# Fitting a nanobody to a helical face of a NADAR domain

An arginine on one of the target's helices stood at the center of this site, hydrogen-bonded to both CDR1 and CDR2 of the starting nanobody. The target was a NADAR domain-containing protein from the Terrabacteria group. All structures were computed, and every effect on binding is a judgment drawn from a structure prediction model's assessment of the interface, not a measurement.

Target sequence: MSGSVGEPRSVEEVRALEERGHHLKYVYFWGHQPGPGGQACLSQWWESPFTVDDVTFRTAEHWMMAQKARLFGDEEAFTRILAAPHPKAAKDLGQKVRGFDEATWVDHRFEIVTAGNVAKFGQDSTLREYLLGTGSRVLVEASPRDRIWGIGLAADDDRAASPSQWLGLNLLGFALMEARGRLAAAAT

Starting nanobody: QVQLVESGGGLVQAGGSLRLSCAASGRTFIILSMGWFRQAPGKERESVAAISTIDNRAHYADSVKGRFTISRDNSKNTVYLQMNSLKPEDTAVYYCAAGVAFSKLREERYDYWGQGTQVTVSS

Computed backbone of the complex, before any changes:
Amino acid sequence: MSGSVGEPRSVEEVRALEERGHHLKYVYFWGHQPGPGGQACLSQWWESPFTVDDVTFRTAEHWMMAQKARLFGDEEAFTRILAAPHPKAAKDLGQKVRGFDEATWVDHRFEIVTAGNVAKFGQDSTLREYLLGTGSRVLVEASPRDRIWGIGLAADDDRAASPSQWLGLNLLGFALMEARGRLAAAAT
Amino acid sequence: QVQLVESGGGLVQAGGSLRLSCAASGRTFIILSMGWFRQAPGKERESVAAISTIDNRAHYADSVKGRFTISRDNSKNTVYLQMNSLKPEDTAVYYCAAGVAFSKLREERYDYWGQGTQVTVSS
């Protein structure tokens, strides 16, 4: 299978590929603390500044929350998020964005997170090499608490090995895979 | 709440070039997409090119790929359409549009429209 065209973008597509007999390989990541495998850089909270339109974002979390503020026209929240001293503060400010509408956020959040990760991984050669080096593996955020961006299961939970038993959408994993495909295409 | 003003249209011979500009003003903070559309006499308006304001990803109609380039000023609020190798079939009124969503080439996803600028390509 080729890069971005043949790769799954949802849990349903992962399950369908397995049902057709494809042998998928996985990278599980959780948390932003450095470890021997290097996968912590996949976290939205990993400290790696990147710049878009002359604005610098300290982490992909700052990016996501800033674009949420922009989507809902909350300029005050946007400014405060850019100034946030760490990703937890950015997340907390993002939860207070005025004018929030869940349906609108759901419709835009995947593309927002994808765009931020293209910039993050595209602007640092070490990060780019790591992400491209994951090949065609399915990237899985093994967060026991996050059922939107992760699978709602820790990596050591027996159910994490079976996509049919995942409790979450794994949107961060799929957004990282889409970013990987875009960066691979740009390199050719 | 958003105003769009096109400029740069005119008369040009086939094979020539033109550069259209579109300046956005007002509540531009909320714009996530900008694009160019065109309408020739007696035809429906069709998409030409679009650009995302967050990552500058561009999309083109098949009829203009390789000839037209959409771009943004780094200071934002202005988009350009560089039109090269122009053909008589490119004759149309060109409209700038802006959307508060990731609209790509989907005309119905654009919320604000300019008044248009005429491009005439003579043989």
């Amino acid at each position: 299978m080729s890069g971005s065209v043949g790769e799954p973008r949802s849990v349903e597509e992962v399950r369908a590929l397995e049902e057709r007999g494809h042998h998928l390989k996985y990278v599980y990541f959780w948390g932003h603390q450095p470890g021997p495998g290097g996968q912590a850089c996949l976290s939205q909270w990993w400290e790696s500044p990147f710049t878009v339109d002359d604005v610098t974002f300290r982490t992909a979390e700052h990016w996501m929350m800033a674009q949420k503020a922009r989507l809902f026209g909350d300029e005050e929240a946007f400014t405060r998020i850019l100034a946030a001293p760490h990703p937890k503060a950015a997340k907390d400010l993002g939860q207070k964005v005025r004018g929030f509408d869940e349906a609108t956020w759901v419709d835009h959040r995947f593309e927002i997170v994808t765009a931020g990760n293209v910039a993050k991984f595209g602007q640092d050669s070490t990060l780019r090499e790591y992400l491209l080096g994951t090949g065609s593996r399915v990237l899985v955020e093994a967060s026991p608490r996050d059922r939107i961006w992760g699978i709602g299961l820790a990596a050591d939970d027996d159910r994490a090995a079976s996509p049919s038993q995942w409790l979450g959408l794994n949107l961060l994993g799929f957004a990282l895979m889409e970013a990987r495909g875009r960066l691979a295409a740009a390199a050719t | 709440q958003v105003q769009l003003v096109e400029s740069g249209g005119g008369l040009v011979q086939a094979g020539g070039s033109l550069r259209l500009s579109c300046a956005a003003s007002g509540r531009t903070f909320i714009i996530l997409s900008m694009g160019w559309f065109r309408q020739a006499p007696g035809k429906e308006r069709e998409s030409v090119a679009a650009i995302s304001t967050i990552d500058n990803r561009a999309h083109y109609a098949d009829s203009v790929k390789g000839r037209f380039t959409i771009s943004r000023d780094n200071s934002k609020n202005t988009v350009y359409l560089q039109m090269n190798s122009l053909k008589p079939e490119d004759t149309a009124v060109y409209y700038c549009a802006a959307g508060v969503a990731f609209s790509k080439l989907r005309e119905e996803r654009y919320d604000y429209w300019g008044q248009g600028t005429q491009v005439t390509v003579s043989s």

Numbering runs sequentially along each chain and follows no antibody scheme. The central arginine was the target's Arg70, and binder CDR3 lay against the target helix carrying His108, Glu111 and Ile112. Each variant was built on and compared with the working design, which changed only when a variant came out ahead.

## 1. T53S

Binder Thr53, in CDR2, formed a hydrogen bond with target Arg70. With serine in its place, the modelled interaction got weaker and the nanobody could not be placed reliably. Serine keeps the hydroxyl but lacks the methyl group, which suggests that nonpolar bulk mattered here.

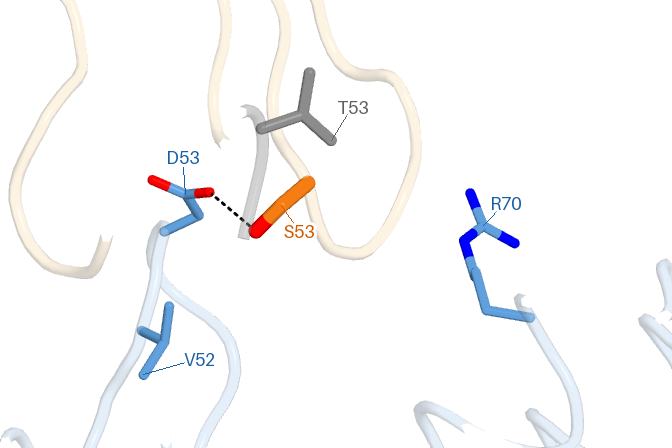
T53S near target Val52, Asp53 and Arg70, with the old side chain gray, the new one orange and target residues blue. The close-ups each come from a single predicted structure, whose polar contacts are dashed; the text goes by what most predictions agree on, which may be fewer bonds.

## 2. F29Y

Phe29 of CDR1 lay against target Ala69, Arg70, Gly73, Asp74, Glu75 and Phe78, and its backbone hydrogen-bonded to Arg70. The tyrosine variant came out behind in the prediction, with no dependable binding geometry. A closely surrounded ring may have had no room for an added hydroxyl.

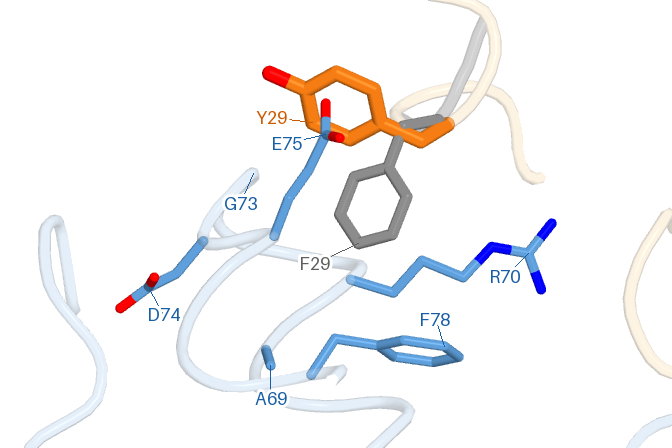
F29Y laid onto the earlier pose, among target Ala69, Arg70, Gly73, Asp74, Glu75 and Phe78.

## 3. N56Y

Asn56 in CDR2 only grazed target Asp53. The calculation disfavored tyrosine there and left the complex uncertain. So light a contact does not explain the result, although a large ring might have disturbed the loop.

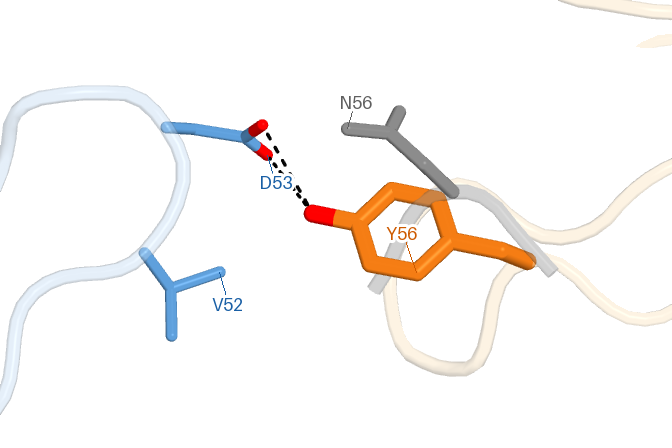
N56Y beside target Val52 and Asp53.

## 4. I30Q and L32E

Both substitutions made CDR1 more polar. Binder Ile30 had brushed target Arg70 and Gly73, while Leu32 had brushed Arg70, Leu71 and His108. The modelled interaction got weaker, and no clear pose emerged. A charge beside the target's Leu71 could have been costly, but the two effects could not be separated.

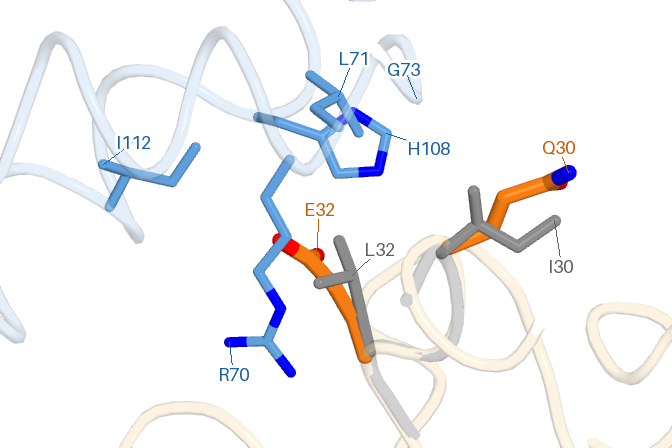
I30Q and L32E laid onto the earlier pose, near target Arg70, Leu71, Gly73 and His108.

## 5. F29Y and I54P

This variant paired tyrosine at the Phe29 site, beside target Arg70 and Phe78, with proline in place of CDR2 Ile54, which rested on target Trp63. It came out behind in the prediction and had no trustworthy placement. F29Y had already been disfavored alone, so little could be concluded about the proline.

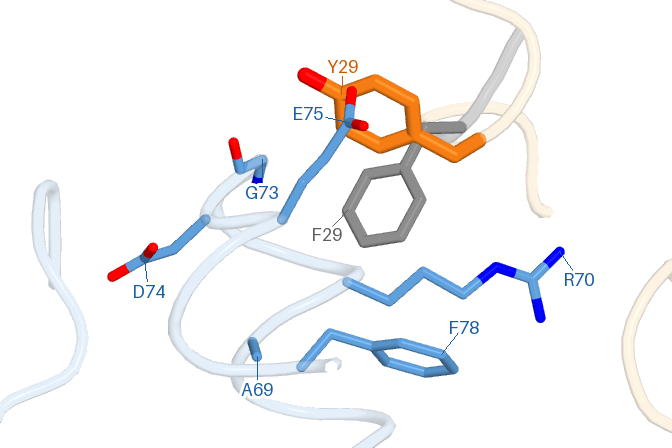
F29Y laid onto the earlier pose, with target Arg70, Phe78 and their neighbors.

## 6. I30N

Binder Ile30, at the fringe of target Arg70 and Gly73, became asparagine. The calculation favored this variant, and it became the working design. Asn30 made only light contact with Arg70, Leu71 and Gly73, but binder Leu32 now settled against Arg70. The benefit may therefore have come indirectly, through the way CDR1 sat.

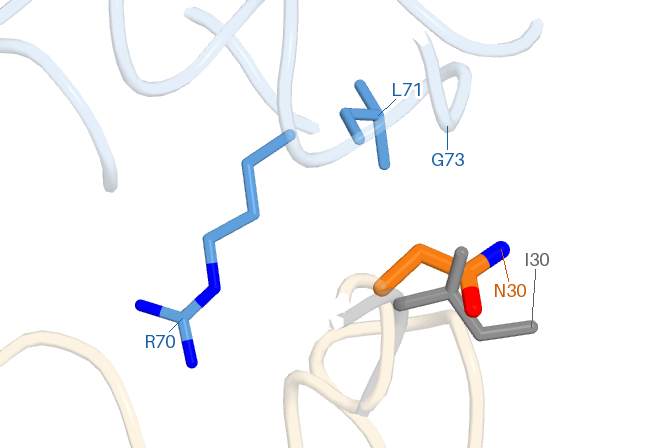
I30N near target Arg70, Leu71 and Gly73.

## 7. V100I

Val100 in CDR3 had marginal contact with target Leu71. Isoleucine left the modelled interaction essentially unchanged and was not kept. It skimmed His108 as well as Leu71, apparently too lightly to matter.

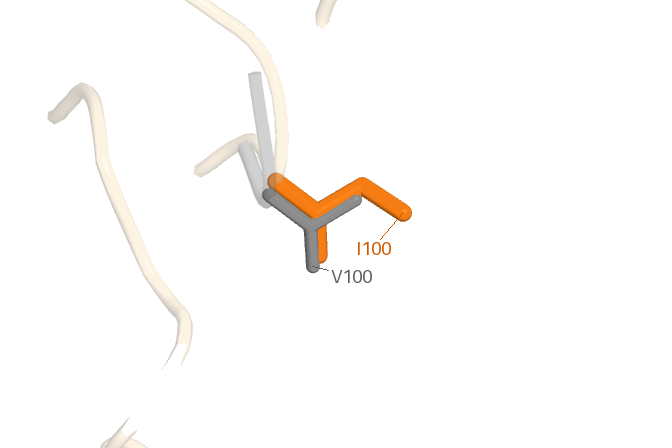
V100I, with no target residue close enough to be drawn.

## 8. T53D and A101G

Aspartate replaced binder Thr53, the hydrogen-bond partner of target Arg70, and glycine replaced CDR3 Ala101, which grazed target His108. The pair came out far behind in the prediction, without a credible pose. Aspartate might seem suited to an arginine, but a carboxylate is costly to bury and the target's own Asp53 was nearby. Neither substitution was tested alone.

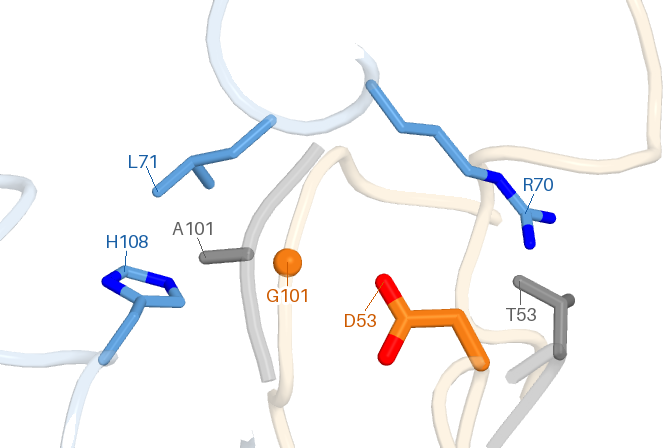
T53D and A101G laid onto the earlier pose, near target Arg70, Leu71 and His108.

## 9. D55G

Asp55 in CDR2 leaned on target Ala115 and lay close to the like charge of Glu111. With glycine there, the modelled interaction got much weaker and the docking became uncertain. Any relief from repulsion was probably outweighed by lost contact or a more flexible loop.

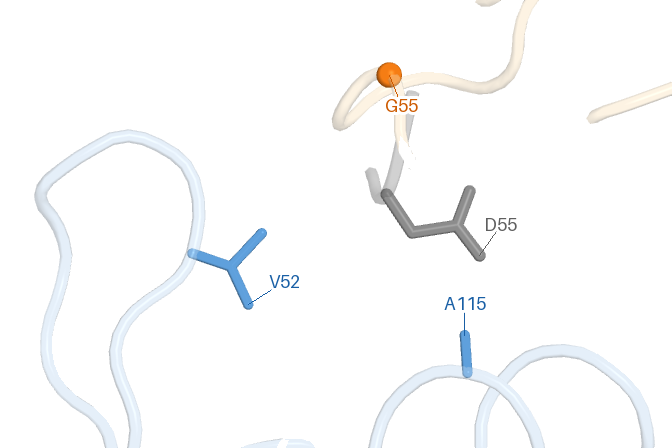
D55G laid onto the earlier pose, near target Val52 and Ala115.

## 10. N30V and T53G

Binder Asn30, which lightly touched target Arg70, Leu71 and Gly73, became valine, while Thr53, bonded to Arg70, became glycine. The calculation strongly disfavored the combination and found no convincing arrangement. Either change could have been responsible, since one removed a helpful asparagine and the other stripped a position where even serine had fallen short.

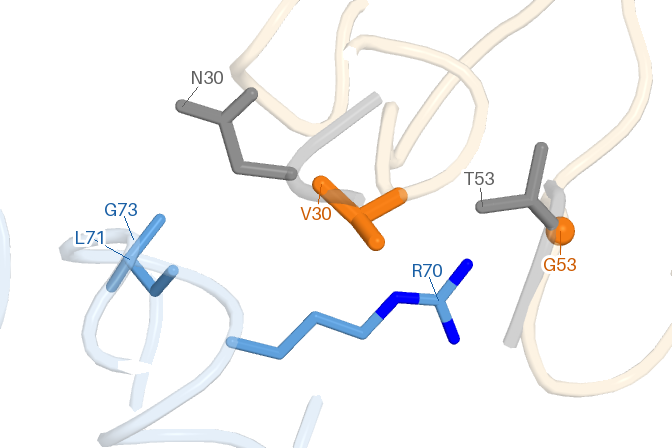
N30V and T53G laid onto the earlier pose, beside target Arg70, Leu71 and Gly73.

## 11. L32R and F102L

Binder Leu32 lay against target Arg70. Phe102 in CDR3 covered target His108, Glu111 and Ile112 and made a backbone hydrogen bond to His108. Changing them to arginine and leucine, respectively, made the modelled interaction much weaker and left the pose unresolved. Repulsion from Arg70 and loss of the aromatic face were both plausible causes.

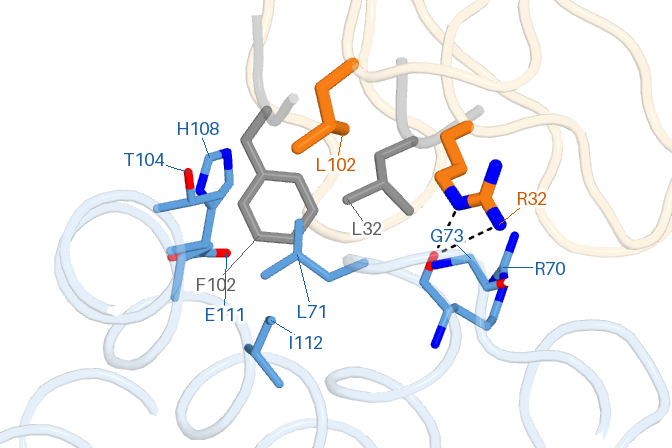
L32R and F102L near target Arg70, Leu71, His108, Glu111 and Ile112.

## 12. R57L and A101G

Arg57 in CDR2 pressed against target Arg182, bringing two positive charges together, and binder Ala101 grazed target His108. The variant with Leu57 and Gly101 came out ahead in the prediction, and both substitutions entered the working design.

Leu57 touched Arg182 only lightly, and Gly101 still grazed His108. Binder Lys104 gained a salt bridge with target Glu111, while binder Asp55 no longer crowded that glutamate. Relief of charge repulsion was a likely reason, though the glycine may also have helped CDR3 adjust.

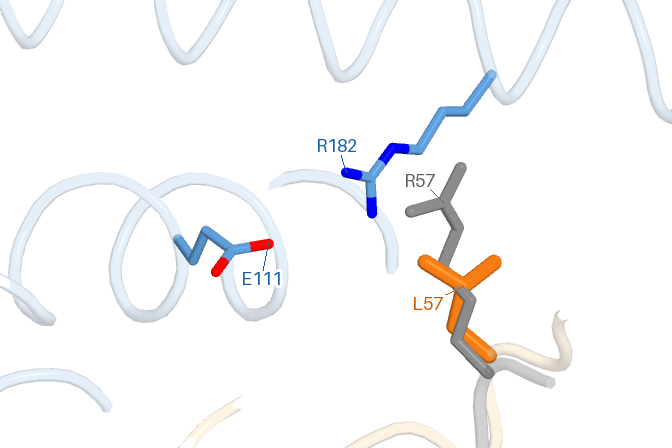
R57L near target Glu111 and Arg182.

## 13. F29E and F102L

Here glutamate replaced binder Phe29, which sat against target Arg70, Gly73, Glu75 and Phe78, and leucine replaced Phe102, which covered target His108, Glu111 and Ile112. The variant was heavily disfavored by the calculation and could not be positioned with confidence. It had lost both rings and added a negative charge near the target's Asp74 and Glu75, so no single cause stood out.

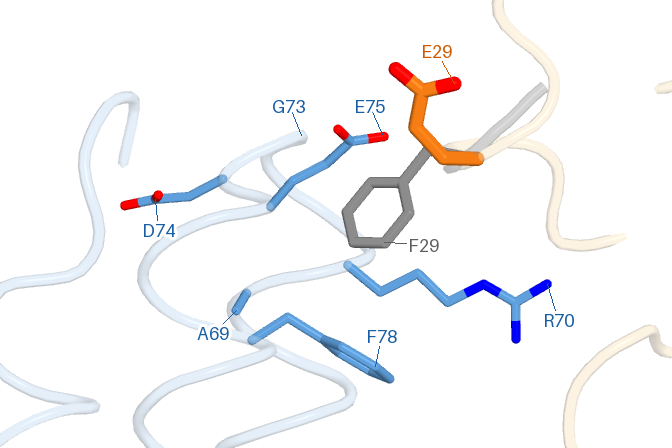
F29E laid onto the earlier pose, among target Arg70, Asp74, Glu75, Phe78 and their neighbors.

## 14. F102S

Serine alone replaced binder Phe102, the ring lying over target His108, Glu111 and Ile112. The modelled interaction got much weaker. The nanobody shifted, leaving Ser102 in faint contact with target Val52 and Asp53. Binder Leu32 lost its hold on Arg70, and the salt bridge from Lys104 to Glu111 disappeared. The ring thus seemed to anchor the whole pose.

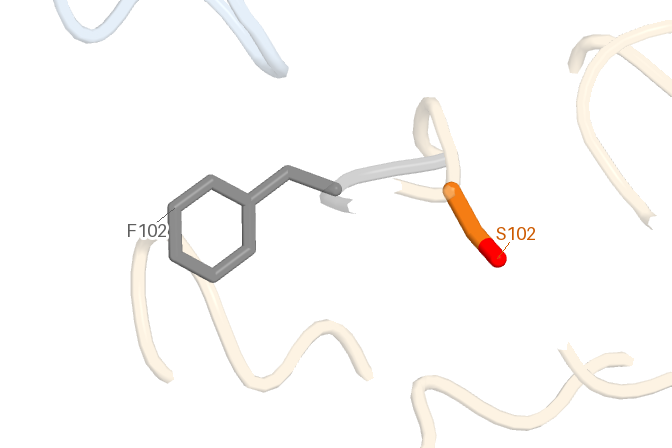
F102S with the old binder laid onto the new pose and no target residue close enough to be drawn.

## 15. D55T

Binder Asp55, resting on target Ala115, became threonine. This variant came out behind in the prediction. Thr55 lay against target Glu111 and Ile112 instead, and binder Ile54 also reached Ile112. The added packing did not explain the loss, but together with D55G the result suggested that aspartate's charge or shape suited this spot.

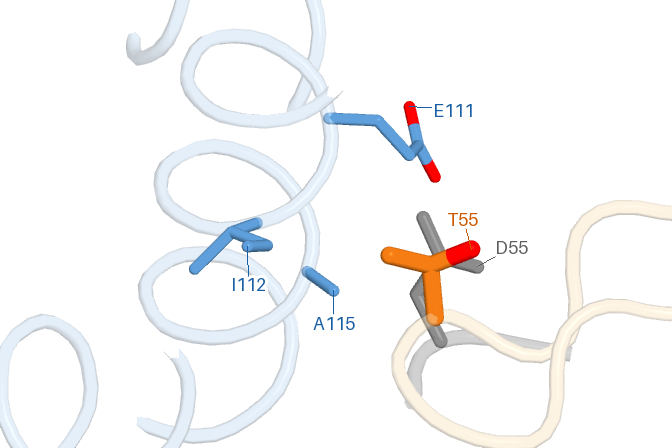
D55T with the old binder laid onto the new pose, near target Glu111, Ile112 and Ala115.

## 16. I54D

Binder Ile54 nestled against target Trp63 and Ala115. The calculation strongly disfavored aspartate there and yielded no reliable complex. A carboxylate probably could not shed its water to sit on this nonpolar patch.

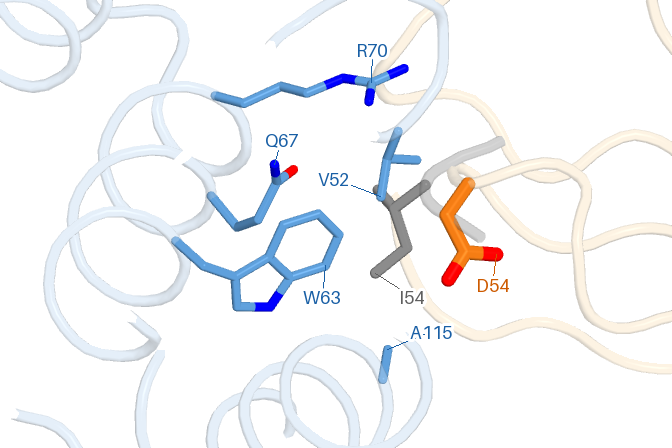
I54D laid onto the earlier pose, near target Trp63, Gln67, Arg70 and Ala115.

## 17. T53M

Methionine replaced binder Thr53, whose hydrogen bond to target Arg70 was still in place. The modelled interaction got stronger, and this variant became the working design. Met53 lacked the bond and only skimmed target Asp53 and Arg70, while binder Ile54 gained contact with Ile112. The bond was evidently dispensable. Nonpolar bulk may have seated CDR2 better, which would also fit the weaker predictions for the variants carrying serine, aspartate or glycine here.

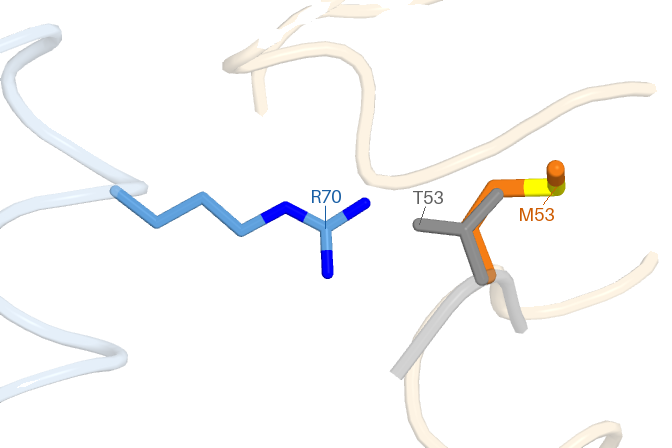
T53M beside target Arg70.

## 18. I31R and R109K

Ile31 in CDR1, whose backbone hydrogen-bonded to target Arg70, became arginine. Arg109 in CDR3, which formed a salt bridge with target Asp107, became lysine. The variant came out far behind in the prediction, with its pose undetermined. The new arginine may have repelled Arg70, or the shorter lysine may have paired less well with Asp107.

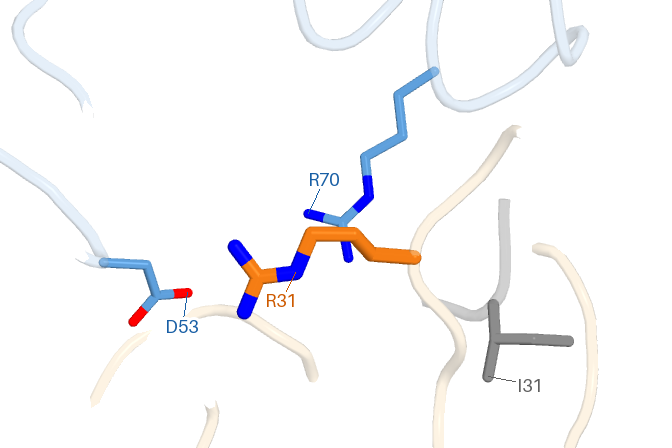
I31R laid onto the earlier pose, near target Asp53 and Arg70.

## The resulting design

The best design overall was variant 17, carrying I30N, T53M, R57L and A101G. It came out far ahead of the starting nanobody in the prediction, and its interface was modelled with confidence.

Final nanobody: QVQLVESGGGLVQAGGSLRLSCAASGRTFNILSMGWFRQAPGKERESVAAISMIDNLAHYADSVKGRFTISRDNSKNTVYLQMNSLKPEDTAVYYCAAGVGFSKLREERYDYWGQGTQVTVSS

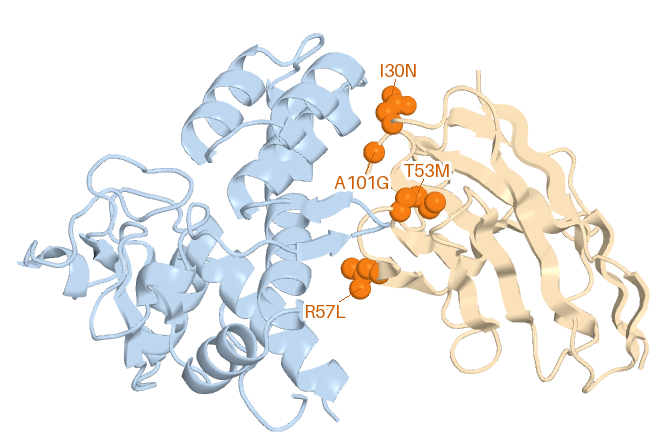
The whole final complex, with the target pale blue, the binder pale orange and side chains that differ from the start as orange spheres.

## What this target wants

The predictions favored three nonpolar anchors on the binder: Phe29 between target Arg70 and Phe78, Ile54 on Trp63, Ile112 and Ala115, and Phe102 across His108, Glu111 and Ile112. Target Arg70 was held by backbone hydrogen bonds from binder Phe29 and Ile31 and by contact with Leu32. Beside these anchors, the calculation preferred asparagine to isoleucine at binder position 30 and methionine to threonine at 53.

Complementary charges completed the final model. Binder Asp55 paired with target Arg182, Lys104 with Glu111, Arg109 with Asp107, and framework Arg72 with Asp53.

The predictions argued against a hydroxyl on the Phe29 ring, a small polar residue at binder position 102, a negative charge at 54, tyrosine at 56, and glycine or threonine at 55. On the less certain evidence of paired substitutions, they also favored keeping positive side chains at binder positions 31, 32 and 57 away from the target's Arg70 and Arg182.